The binder covers a patch of a DsrE family protein from Acidithiobacillus where a helical stretch lies beside strands and loops. The helical part mixes small side chains with charged ones, mostly aspartates, while the strands offer aliphatic and aromatic groups. Every structure and binding effect described here is computed, and nothing has been measured.

Target sequence: MKQLIILVTTLNMENLVAITDIFDGARAASDDYHVEIILTGESGIIATLQAAENGLDVKLMYSIYESMRTAKSSGVKINICERSIEWCNLNNNKLIPEIDSIVSSQYIMERSTPDTYVVYL

Starting minibinder, 90 residues: SEEEELRKIIKMLKENVNGPNKYVRKAIKELIKNGFSIEQIAEKMLDFLKKFQASPGKLPKIRQDLAKDLGISISGVMTLAIMSMVAIDN

Folding the sequences together gives this model.
Amino acid sequence: MKQLIILVTTLNMENLVAITDIFDGARAASDDYHVEIILTGESGIIATLQAAENGLDVKLMYSIYESMRTAKSSGVKINICERSIEWCNLNNNKLIPEIDSIVSSQYIMERSTPDTYVVYL
Amino acid sequence: SEEEELRKIIKMLKENVNGPNKYVRKAIKELIKNGFSIEQIAEKMLDFLKKFQASPGKLPKIRQDLAKDLGISISGVMTLAIMSMVAIDN
Repeated sequence: MKQLIILVTTLNMENLVAITDIFDGARAASDDYHVEIILTGESGIIATLQAAENGLDVKLMYSIYESMRTAKSSGVKINICERSIEWCNLNNNKLIPEIDSIVSSQYIMERSTPDTYVVYL
Repeated sequence: SEEEELRKIIKMLKENVNGPNKYVRKAIKELIKNGFSIEQIAEKMLDFLKKFQASPGKLPKIRQDLAKDLGISISGVMTLAIMSMVAIDN
């Protein structure tokens, strides 16, 4: 089974609601691919419970976590880029358990192999 | 080219309308039930991808508008969008 990396690059606090639909699409793709989502930029804010305390709507956060857990139950891996942790000021925060690992930009470049599809969202 | 991209999306849709992926199959069959041909679905997906590439920050609106236009869930739109992006990259 080929691999699919979904790089979440375009979301910020204003359009973060779309991330639930990205998780749902990843879940659907996981029937055909080994799917990995990499949170980059401001999307990394969802990786800690303190994001809700920093002004994210609680209903939105529950929706995000539910869609995230559903995707993981189908085998989707959810990682966060080191730079996203720095950008969101999460270095001193405990990451939620739904985050499988912290990855570097070098990891992303190394994963750009012929057997791996990379899509940017 | 745009013609090659469209051909790749059409191929993906034809392979999945009766394929094993229940999520992709469901989304395609709902669109066919709503009166869209495979070719029309592919054209809508390519247009969506071009709009997204032009204004990535507007993904919430673009996907919502397309879901309304097509009469399917936003989740179904994103499923087909992801599969279309993979198809084009193939």

The binder lays its fifth helix across the patch, from the target's Asp21 to its Tyr117, with earlier helices and loops adding further contacts. Each mutant is made from, and compared with, the best design so far, called the incumbent.

## Mutant 1: Y23N and L59F

With Y23N and L59F together, computed binding goes down. In the incumbent, Tyr23 of helix 2 hydrogen-bonds to the target's Arg27 and rests against its Ala28 and Asp31, while Leu59 of helix 4 meets target Ala18. The mutant cannot be placed reliably. Asparagine may be too short or phenylalanine too bulky, but their effects cannot be separated.

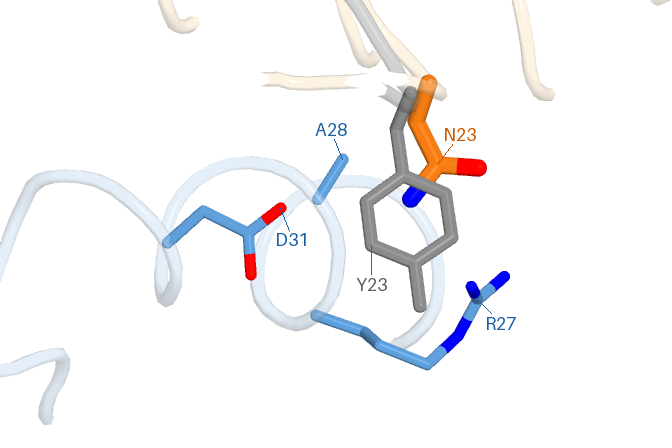
Y23N is shown with the old side chain in gray, the new one in orange, and target Arg27, Ala28 and Asp31 in blue. Here and below, any dashes link polar atoms that lie close in one sampled model; a bond that most other predictions lack is treated as absent in the text.

## Mutant 2: I82S

I82S lowers computed binding. The binder's Ile82, in helix 5, lies against target Gly25 and Leu121, and the serine version has no dependable docking. Glycine leaves room on a helix surface that a large nonpolar group can fill, and small, polar serine probably leaves that space empty.

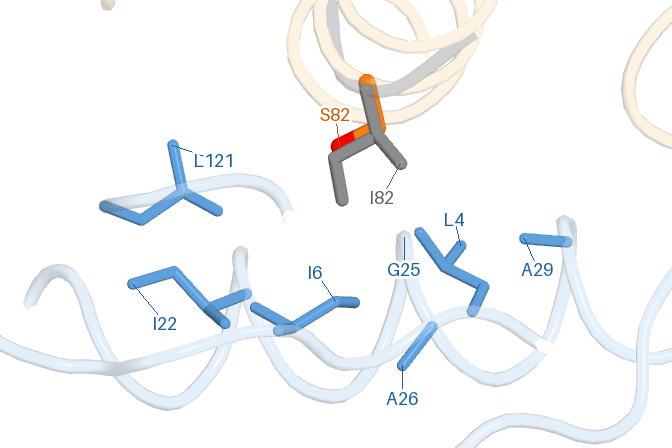
I82S is overlaid on the earlier pose, among target Leu4, Ile6, Ile22, Gly25, Ala26, Ala29 and Leu121.

## Mutant 3: P60A and G76D

P60A and G76D send computed binding up, and both enter the incumbent. Binder Pro60 touches target Asn15, Val17 and Ala18, whereas alanine keeps only Asn15. Position 76 has no steady target partner before or after, so the contacts do not explain the gain. Proline and glycine both tend to destabilize helices, and either replacement might steady the binder's fold.

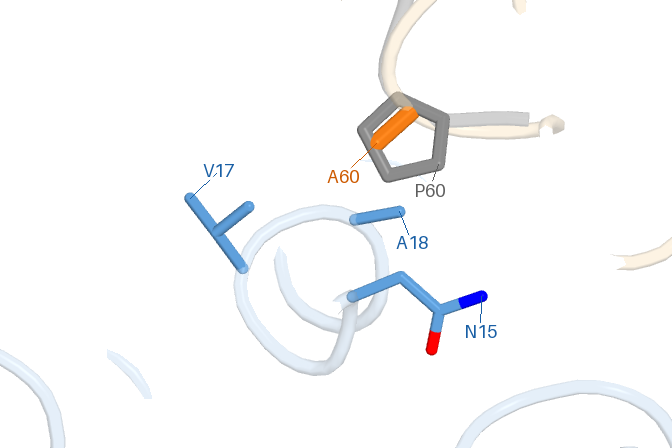
P60A appears beside target Asn15, Val17 and Ala18.

## Mutant 4: G57T and R63W

Computed binding falls steeply with G57T and R63W. The backbone of the binder's loop residue Gly57 hydrogen-bonds to target Asn15, and Arg63 in helix 4 forms a salt bridge with target Asp21. No trustworthy complex emerges for the mutant. Tryptophan cannot supply that charge, and threonine may strain the loop, so either could be responsible.

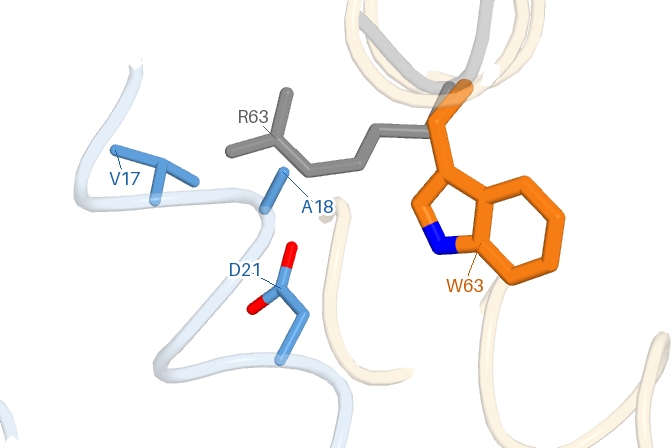
R63W is drawn with target Val17, Ala18 and Asp21.

## Mutant 5: N21M

N21M takes computed binding far down. From a binder loop, Asn21 hydrogen-bonds to the target's Ala28 backbone and to its Asp32, and also touches its Asp31. The methionine mutant's placement is uncertain, but its side chain cannot donate hydrogen bonds, which likely accounts for the loss.

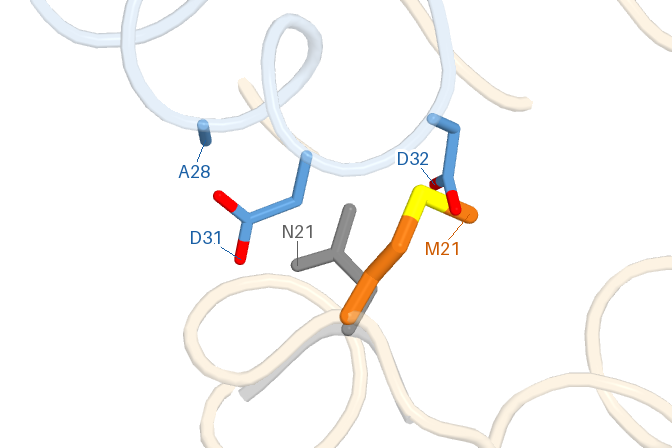
N21M is superimposed on the earlier pose near target Ala28, Asp31 and Asp32.

## Mutant 6: V86H

Under V86H, computed binding drops sharply. Val86, late in binder helix 5, nestles against Leu4 and Tyr117 on the target's strands. Histidine yields no convincing arrangement, plausibly because its ring is too large and polar for this greasy spot.

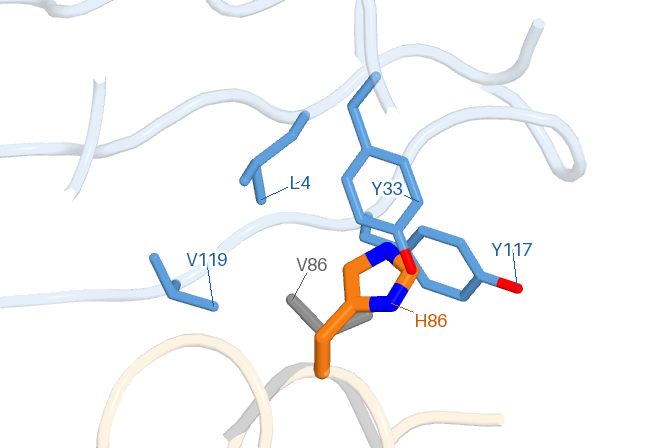
V86H is laid onto the earlier pose with target Leu4, Tyr33, Tyr117 and Val119.

## Mutant 7: V86I

Computed binding goes down with V86I. Isoleucine retains valine's contacts with target Leu4 and Tyr117 and also reaches Tyr33, so no lost contact explains the result. The chemistry is conserved, which suggests a space where even one more carbon fits less comfortably.

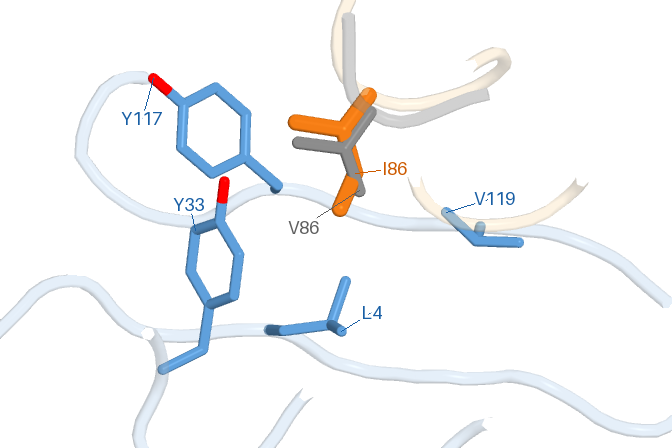
V86I is shown among target Leu4, Tyr33, Tyr117 and Val119.

## Mutant 8: V86Y

V86Y brings a large fall in computed binding. Where valine fits against target Leu4 and Tyr117, tyrosine leaves the binding mode unresolved. Together with histidine and isoleucine, it points to limited room at this binder position.

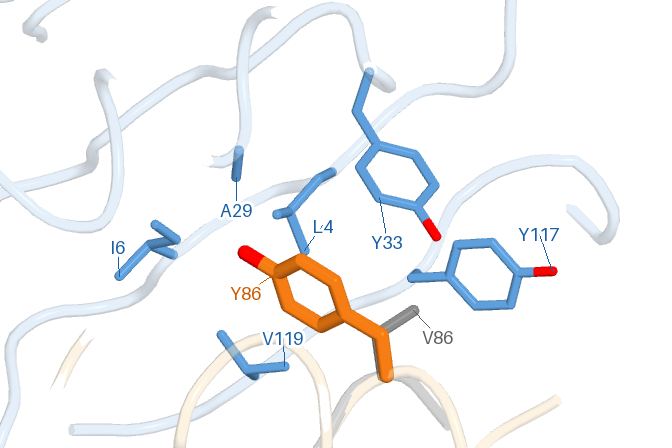
V86Y is set on the earlier pose amid target Leu4, Ile6, Ala29, Tyr33, Tyr117 and Val119.

## Mutant 9: D89Q

With D89Q, computed binding goes up greatly, and the substitution is carried forward. Asp89, at the end of binder helix 5, only grazes target Tyr117 and Val118. Glutamine lies against Tyr117 and hydrogen-bonds to the Val118 backbone, although binder Leu59 loses touch with target Ala18. A longer, neutral amide that can both donate and accept hydrogen bonds probably suits a strand's backbone better than a short carboxylate does.

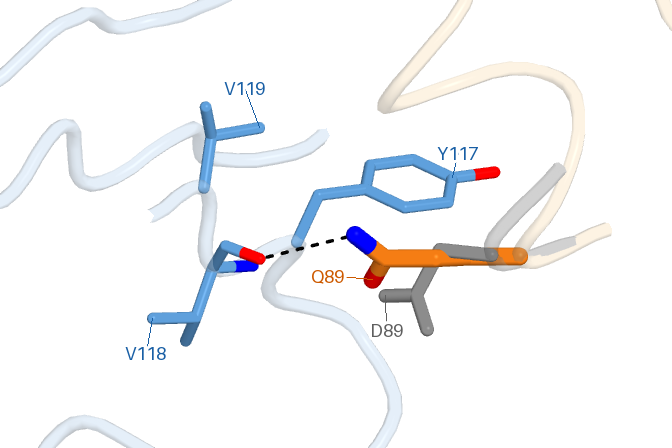
D89Q appears alongside target Tyr117, Val118 and Val119.

## Mutant 10: F52I and V86A

Pairing F52I with V86A moves computed binding down. Phe52 in binder helix 3 contacts target Thr10, Tyr120 and Leu121, while isoleucine merely brushes Leu121. The incumbent's Val86 now meets target Leu4, Tyr33 and Tyr117, of which alanine keeps only Tyr33. Contacts around target Asp31 and Asp32 also shift. Both substitutions thin the nonpolar packing, so neither can be blamed alone.

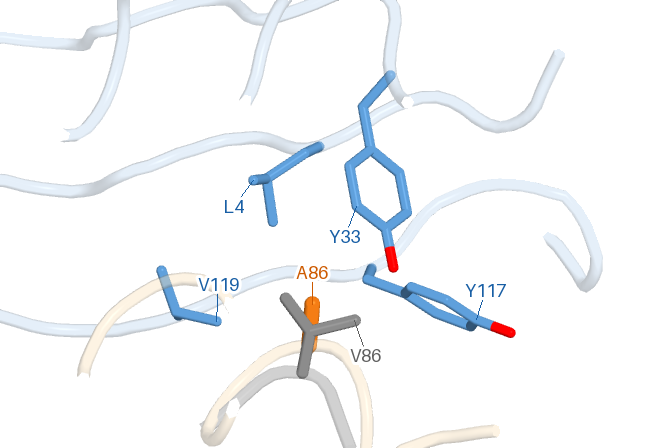
V86A is drawn with target Leu4, Tyr33, Tyr117 and Val119.

## Mutant 11: N21Y

N21Y cuts computed binding heavily. The model gives no firm position for this mutant, and a bulky ring seems unlikely to reproduce asparagine's short hydrogen bonds to target Ala28 and Asp32. As with methionine, the inference is that this binder loop needs a compact polar group.

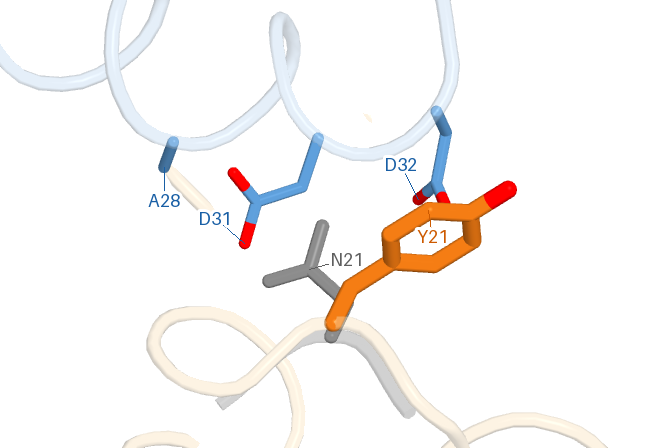
N21Y is overlaid on the earlier pose beside target Ala28, Asp31 and Asp32.

## Mutant 12: V86G

Computed binding goes far down with V86G. Glycine removes the side chain that meets target Leu4, Tyr33 and Tyr117, and no reliable complex is predicted. It probably leaves a cavity and loosens the binder's helix, so too little bulk appears costly here, just as too much does.

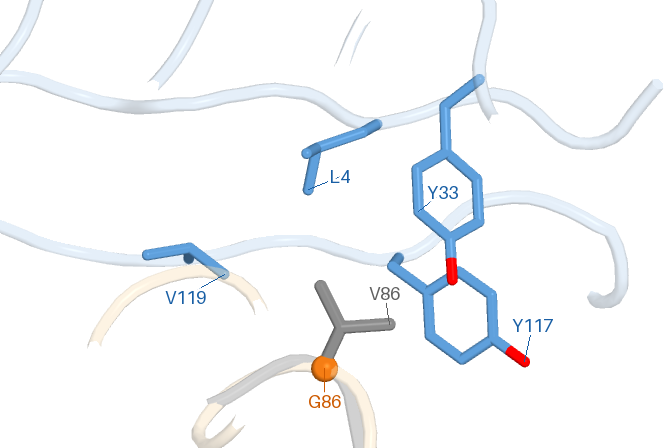
V86G is placed on the earlier pose among target Leu4, Tyr33, Tyr117 and Val119.

## Mutant 13: K22R and S75A

K22R and S75A together drive computed binding sharply down. At binder position 22, in helix 2, lysine and arginine alike hardly reach target Asp31. Ser75 in helix 5 hydrogen-bonds to target Asp24, whereas alanine only skims Asp21 and Asp24. The missing hydroxyl is the likelier cause, though it is not tested alone.

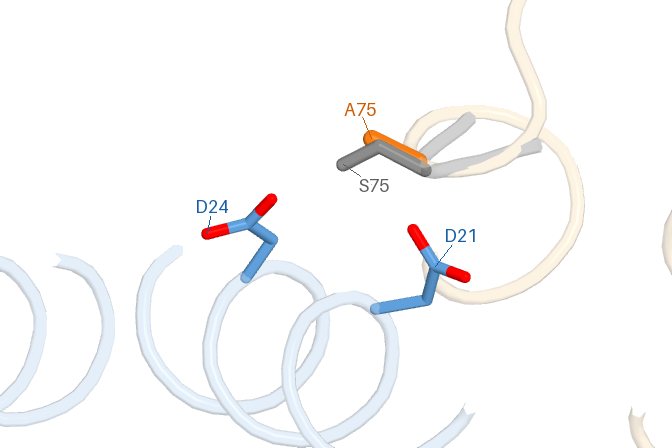
S75A is shown next to target Asp21 and Asp24.

## Mutant 14: N16K and Q89L

With N16K and Q89L, computed binding holds roughly level, and the incumbent stays. Asn16 in binder helix 1 scarcely contacts target Asp32, but lysine forms a salt bridge with it. Leu89 still leans on target Tyr117 yet lacks glutamine's hydrogen bond to the Val118 backbone. A gain and a loss may cancel, or both may be small.

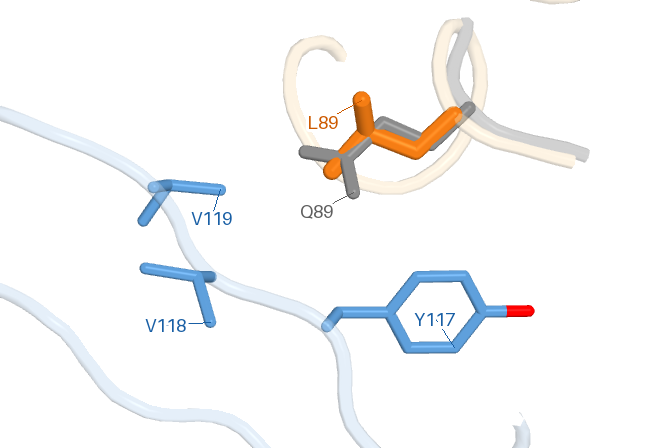
Q89L appears with target Tyr117, Val118 and Val119.

## Mutant 15: M78D

M78D makes computed binding plunge. Met78 in binder helix 5 spans target Asp21 and Leu121, and the mutant has no well-defined placement. Aspartate would remove a long nonpolar chain and put negative charge near the target's own carboxylate, and both are likely penalties.

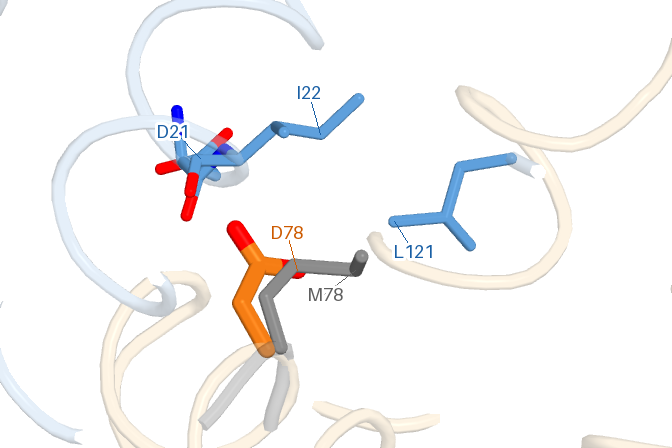
M78D is superimposed on the earlier pose near target Asp21, Ile22 and Leu121.

## Mutant 16: I74T

I74T raises computed binding and joins the incumbent. Ile74, early in binder helix 5, simply rests against target Asp21, while threonine hydrogen-bonds to it. The backbone of binder Ser75 gains a hydrogen bond to the same aspartate. Threonine keeps a branched shape, and its hydroxyl is presumably a better neighbor for a carboxylate than hydrocarbon is.

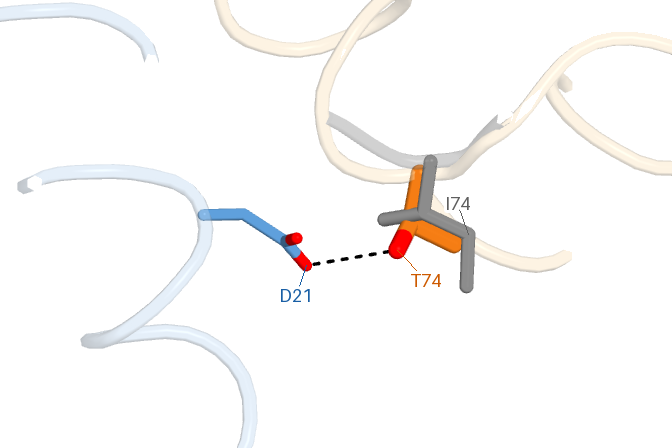
I74T is drawn beside target Asp21.

## The best design and what the target wants

The best design carries P60A, I74T, G76D and D89Q. Its computed binding is far above that of the start, and its interface is predicted with confidence.

Final sequence: SEEEELRKIIKMLKENVNGPNKYVRKAIKELIKNGFSIEQIAEKMLDFLKKFQASPGKLAKIRQDLAKDLGISTSDVMTLAIMSMVAIQN

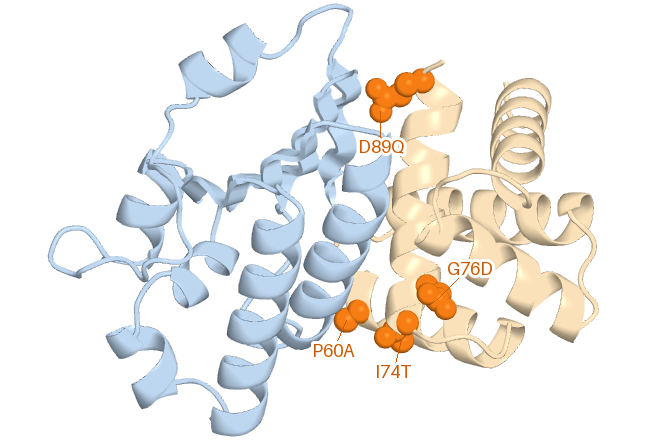
The whole final complex shows the target in pale blue and the binder in pale orange, with side chains that differ from the start as orange spheres.

The predictions favor a nonpolar center, with binder Phe52, Met78, Ile82 and Val86 covering the target around Leu4, Gly25 and Leu121. Position 86 appears closely sized, since valine outranks every replacement tried. Serine at 82 and aspartate at 78 are both disfavored.

Around that center, they favor well-matched polar groups. Binder Asn21 offers a compact amide to target Ala28 and Asp32, and Gln89 a longer one to the target's Val118 backbone. The target's Asp21 and Asp24 are met by the hydroxyls of binder Thr74 and Ser75, with Arg63 adding positive charge at Asp21. The evidence for binder Tyr23, Phe52, Gly57, Arg63 and Ser75, and for Ala60 with Asp76, comes only from paired substitutions and is less certain.

For predicted binding, the changes to avoid are shrinking or charging the nonpolar center, crowding position 86, and putting bulky side chains in place of the binder's Asn21.